# Shaping a minibinder against a cupin domain

The starting design is an 81-residue minibinder that lays two helices across a largely hydrophobic surface of strands and loops. Its target is a cupin type-2 domain-containing protein from the unclassified Microgenomates group, possibly a single domain of it.

Target sequence: MKLIHSKTIPFQTVNHVGSTVQKKVLIDKGIIPSLEKFSLATFKPGESAPSHVHTSMYEVYFVDQGLITFTVSSKKIELQKGDCLIIEPNEEHAAINTTQSPTHLIYLGIANG

Starting binder: SAALYAKDGKLAIKTVKALRAFFKKNKELEKEEERRGLKPEYEDEFSEAALQLYKAVDKMLGYVSAFFKRKIKEAEDAANQ

On the binder's first helix, L19, F22 and F23 cover a patch formed by target I4, I27, I32, L35 and F38. On the second, M60, Y63, V64, F67 and F68 lie over target Y58, V60, F62, C84 and I86. All structures and binding effects here come from computation, and experiments might tell a different story.

## 1. L19F

The swap L19F, in the first helix, is predicted to be harmful. Leucine sits among target I32, L35 and F38. Phenylalanine keeps the last two, leaves I32 and reaches target I27 and L108, while binder F23 loses touch with I27. The ring may be crowding its neighbour, and the starting design remains the baseline.

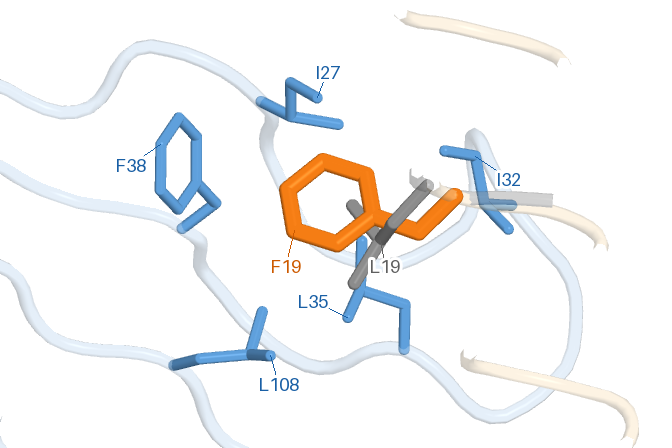
L19F beside target I27, I32, L35, F38 and L108, with the old side chain gray, the new one orange and target residues blue. Throughout, dashed lines are the polar contacts of just the one model drawn; some don't hold up in repeat predictions, and the text doesn't count them.

## 2. A56K

For A56K, in the second helix, the predicted effect is neutral. Alanine rests against target F62, whereas lysine forms a salt bridge with target D64. Other contacts appear too, including binder L53 against target L26. An ion pair must pay for shedding water, so it may be worth no more than the packing it replaces. The swap is not kept.

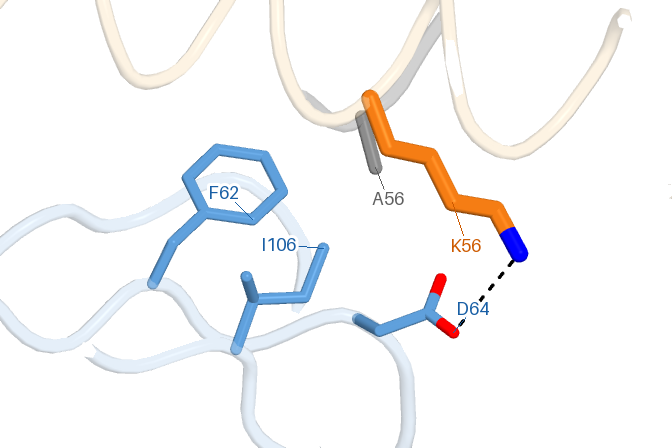
A56K with target F62, D64 and I106.

## 3. K59Q

One turn along the helix, K59Q is predicted to be helpful. Both side chains lie against target F62, so the contacts do not explain the gain. Possibly a neutral amide is easier to accommodate than a charge at this hydrophobic surface. This variant becomes the baseline.

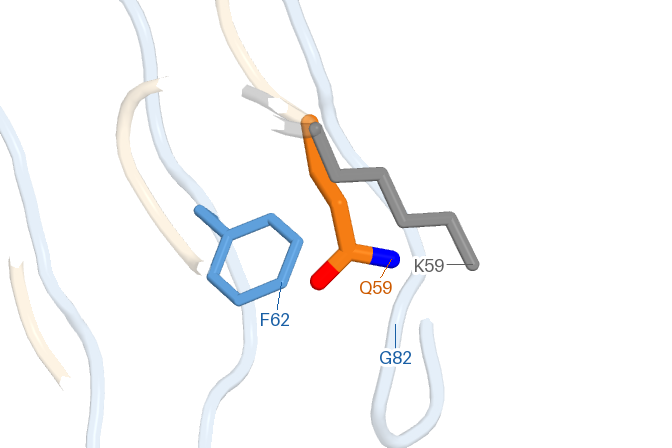
K59Q with target F62 and G82.

## 4. F23M and N26Q

Together, F23M and N26Q in the first helix have a negative predicted effect. Binder F23 spans target I27 and F38, while methionine holds only F38. Binder N26 merely grazes target I4 in this baseline, and the longer glutamine hydrogen bonds to the backbone of target K2 and I4 and leans on L3. Lost aromatic packing may outweigh those bonds, but the variant cannot separate the swaps. The baseline stands.

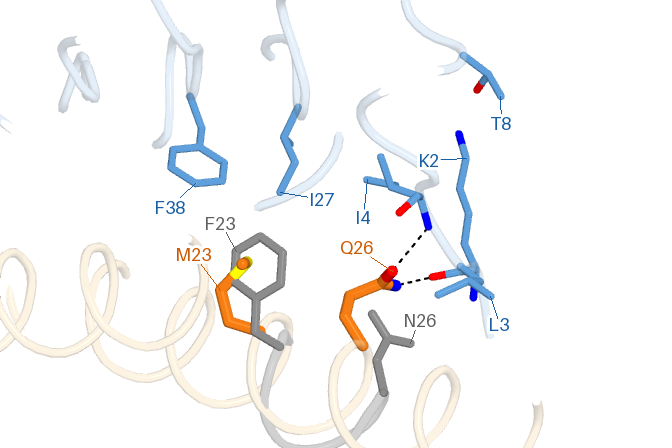
F23M and N26Q with target K2, L3, I4, I27 and F38.

## 5. F46Y and Y63F

Pairing F46Y in the connecting loop with Y63F in the second helix is predicted to be harmful. Binder F46 has no settled partner, and tyrosine there meets target K7 and hydrogen bonds to its backbone. At binder position 63, removing the hydroxyl ends a hydrogen bond to the backbone of target G82, and the ring shifts from target D83 and C84 to F62 and C84. Either swap could be responsible, and neither is kept.

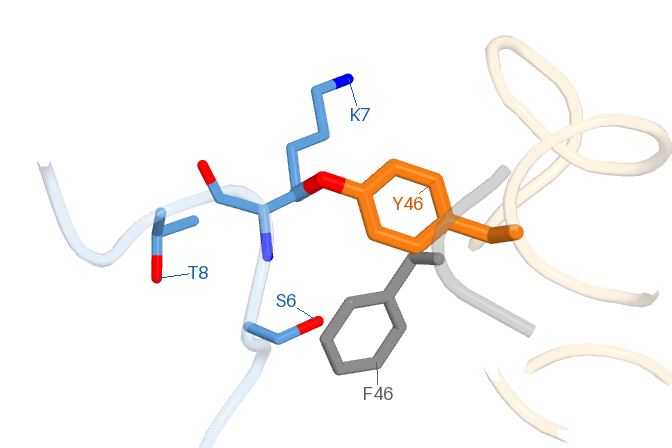
F46Y near target S6, K7 and T8, with the old binder superposed on the new pose.

## 6. E33T

Late in the first helix, E33T has a negative predicted effect. Glutamate only brushes target H5, and threonine finds no lasting partner. So small a loss explains little, though a β-branched threonine may also suit the helix less well. The binder keeps E33.

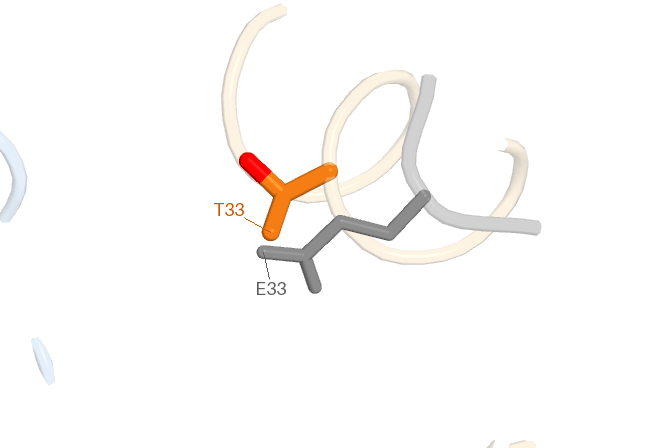
E33T, with the old binder superposed on the new pose.

## 7. K71E

The charge reversal K71E, in the second helix, is predicted to be harmful. Lysine forms a salt bridge with target E88, and glutamate puts a second negative charge beside that carboxylate. Attraction turning into repulsion is the likely cause, and lysine stays.

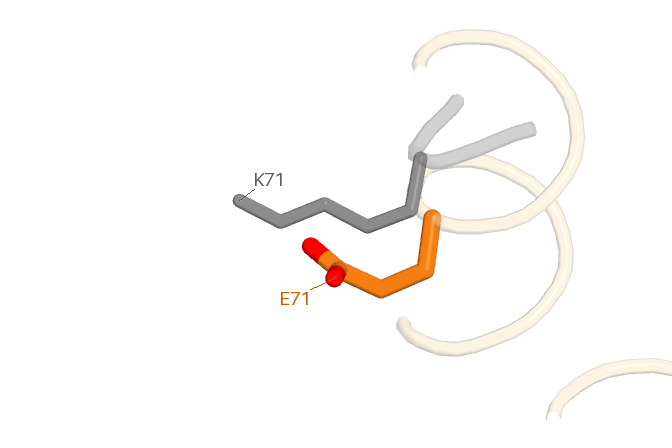
K71E, with the old binder overlaid on the new pose.

## 8. L29N

The predicted effect of L29N, in the first helix, is negative. Leucine nestles against target M1, while asparagine only skims target M1 and L3. A polar amide is probably a poor match for these greasy N-terminal side chains, and the swap is dropped.

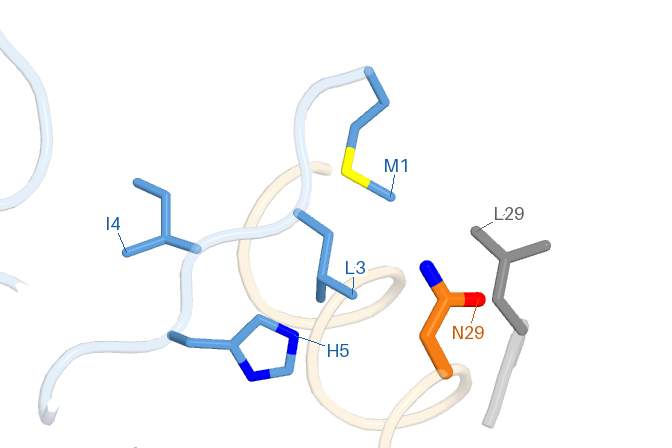
L29N with target M1, L3, I4 and H5.

## 9. Y63N

Y63N, in the second helix, is predicted to be harmful. Tyrosine lies along target D83 and C84 and hydrogen bonds to the backbone of G82. Asparagine retains only C84, presumably because it is too short for the rest. Both replacements of binder Y63 lose the backbone bond, which suggests it matters, although here the ring goes too. Tyrosine is retained.

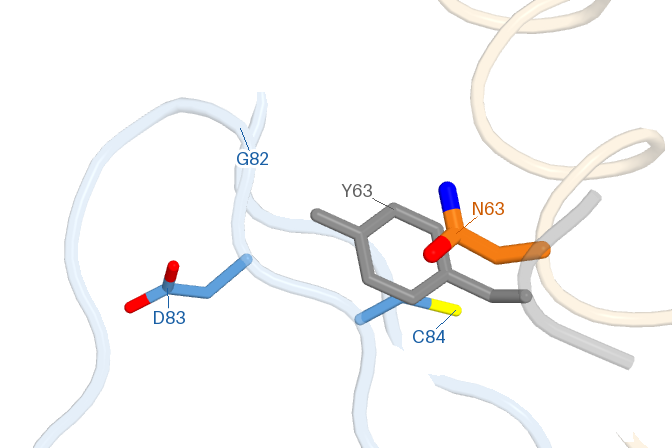
Y63N with target G82, D83 and C84.

## 10. Y5F

Near the start of the first helix, Y5F has a negative predicted effect. Tyrosine touches target E88 and hydrogen bonds to it, whereas phenylalanine makes no persistent contact. Since they differ only by a hydroxyl, that bond probably holds the ring at the interface. The baseline is unchanged.

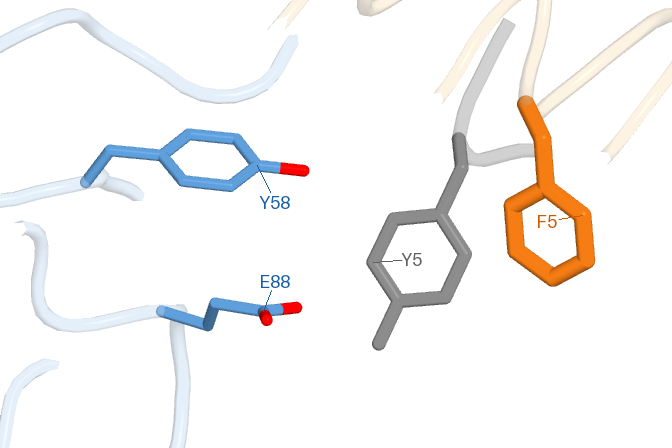
Y5F with target Y58 and E88.

## 11. D8N and L53N

Making D8N and L53N, one in each helix, is predicted to be harmful. Binder D8 sits against target Y58 and hydrogen bonds to it, while asparagine bonds to target N112 instead. Binder L53 lightly touches target L26, L40 and I106, and its polar replacement loses these contacts. A new salt bridge from binder D44 to target K24 evidently does not compensate. The cost could lie with either swap, and both are discarded.

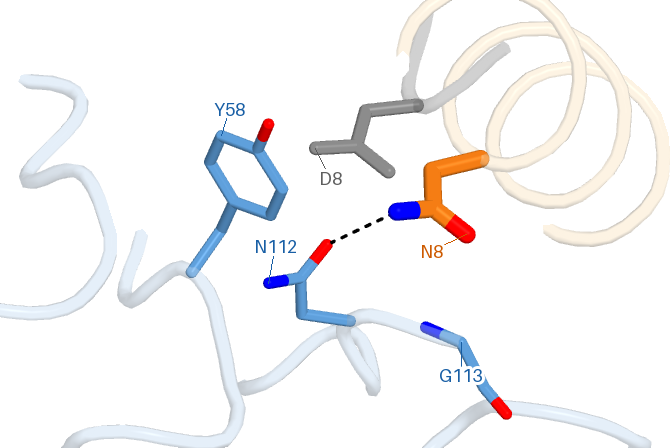
D8N with target Y58, N112 and G113.

## 12. F23Y and F68I

With F23Y in the first helix and F68I in the second, the predicted effect is strongly negative. In the baseline, binder F23 covers target I27 and F38, and binder F68 meets target Y58. The variant cannot be placed reliably on the target, so its contacts are unknown. Burying a hydroxyl and removing an aromatic ring are both plausible costs, and neither swap goes forward.

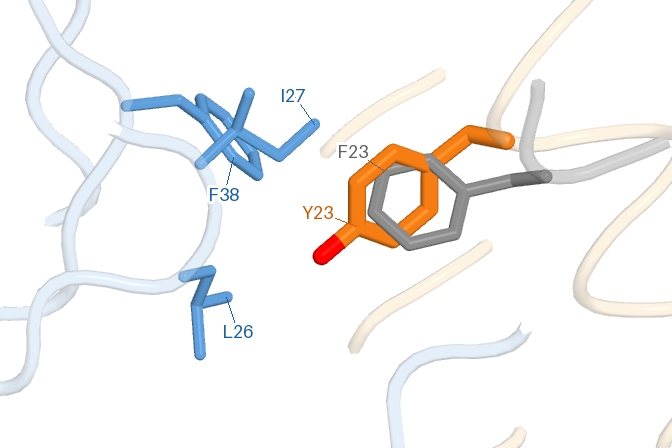
F23Y with target L26, I27 and F38.

## 13. F68V

On its own, F68V is predicted to be very harmful. Phenylalanine presses against target Y58, and the much shorter valine has no stable contact. This points to the aromatic pairing as an anchor, and suggests that F68I could account for much of the previous result, without clearing F23Y. Binder F68 stays.

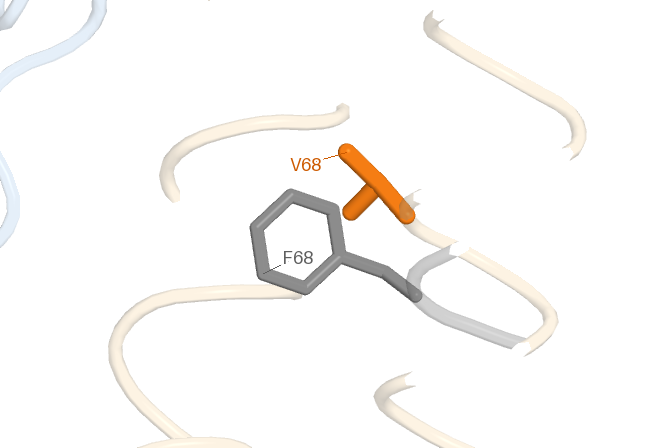
F68V, with the old binder superposed on the new pose.

## 14. A49V and A56Y

Combining A49V in the loop with A56Y in the second helix is predicted to be harmless, with no clear gain. Valine reaches target L40 and I106, where alanine had no regular partner. Tyrosine keeps target F62, adds I106 and D64, and hydrogen bonds to the latter. There seems to be room for both, though the contacts do not show why filling it earns nothing. The baseline keeps its alanines.

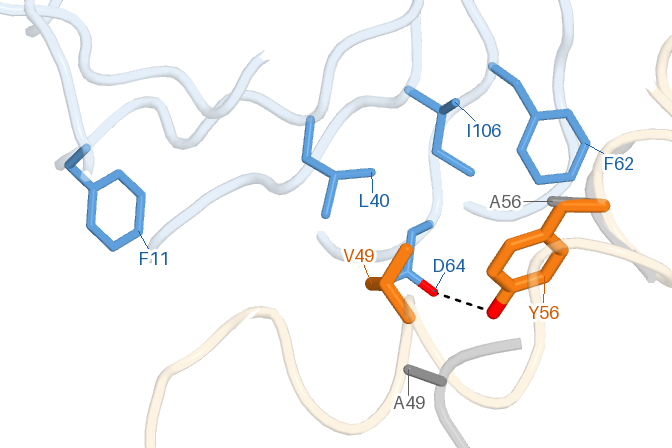
A49V and A56Y with target F11, L40, F62, D64 and I106.

## 15. V16L and N26Q

In the first helix, V16L with N26Q has a positive predicted effect. Valine scarcely reaches target I110, while leucine settles against both L108 and I110. Glutamine turns asparagine's faint touch on target I4 into packing against L3 and I4, with hydrogen bonds to the backbone of K2 and I4. Each side chain gains one carbon, apparently enough to close a gap.

N26Q made the same hydrogen bonds when paired with F23M, so the accompanying swap seems to matter, but neither variant isolates its contribution. Both V16L and N26Q join the baseline.

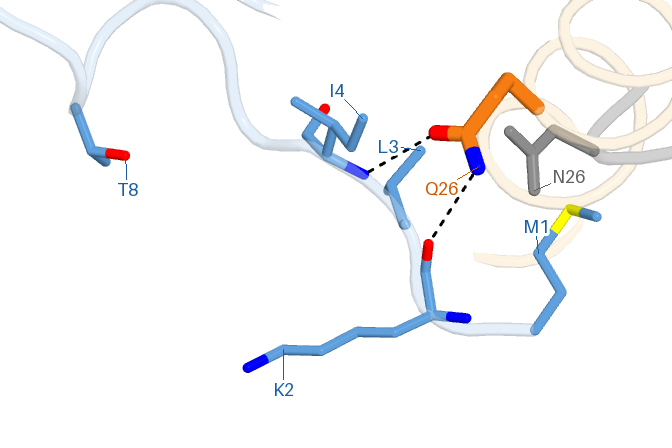
N26Q with target M1, K2, L3 and I4.

## 16. S47I

The loop swap S47I has a neutral predicted effect. Serine just brushes target D64, and isoleucine lies against target D64 and I106. Meanwhile binder L16 loses target I110, so a gain in one place may be offset in another. Serine is kept.

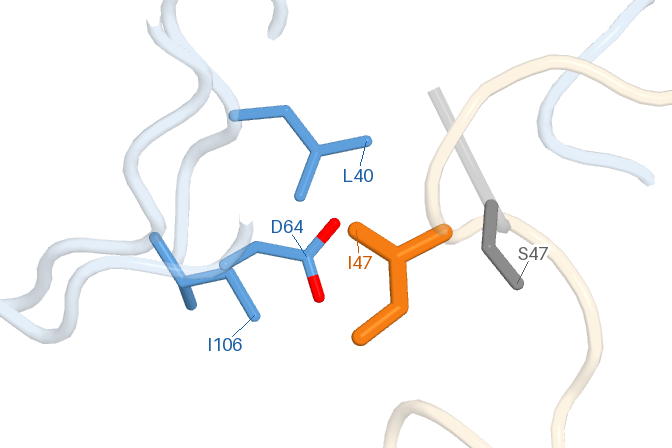
S47I with target L40, D64 and I106.

## The resulting design

The best design carries V16L, N26Q and K59Q. It is predicted to be far better than the start, and its interface is modelled with confidence.

Final binder: SAALYAKDGKLAIKTLKALRAFFKKQKELEKEEERRGLKPEYEDEFSEAALQLYKAVDQMLGYVSAFFKRKIKEAEDAANQ

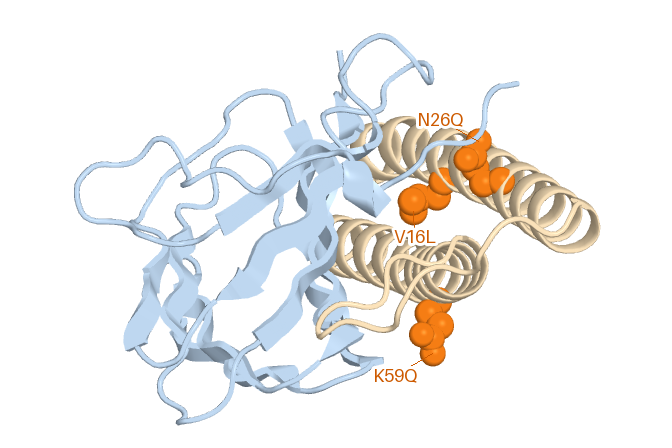
The whole final complex, with the target pale blue, the binder pale orange and the changed side chains L16, Q26 and Q59 as orange spheres.

## What this target wants

The predictions favor a closely fitted hydrophobic face. On the binder's first helix, that means L19 among target I32, L35 and F38, F23 across target I27 and F38, and L29 at the target's N-terminus. Binder L16 and Q26 are favored as a pair, one reaching target L108 and I110, the other the backbone of target K2 and I4. On the second helix, binder F68 against target Y58 appears especially important, and neutral Q59 is preferred to lysine beside target F62. Binder F22, M60, V64 and F67 complete this face, though they are untested.

Around it, the predictions favor specific polar partners: binder Y5 and K71 for target E88, and binder Y63 for the backbone of target G82. Binder E33 near target H5 is also worth retaining, as, less certainly, is binder D8 at target Y58.

They argue against shrinking binder F68 or Y63, putting a ring at position 19, making 29 polar, or facing target E88 with an acid. Larger side chains at binder 47, 49 and 56 are tolerated, but their extra contacts bring no predicted gain in binding.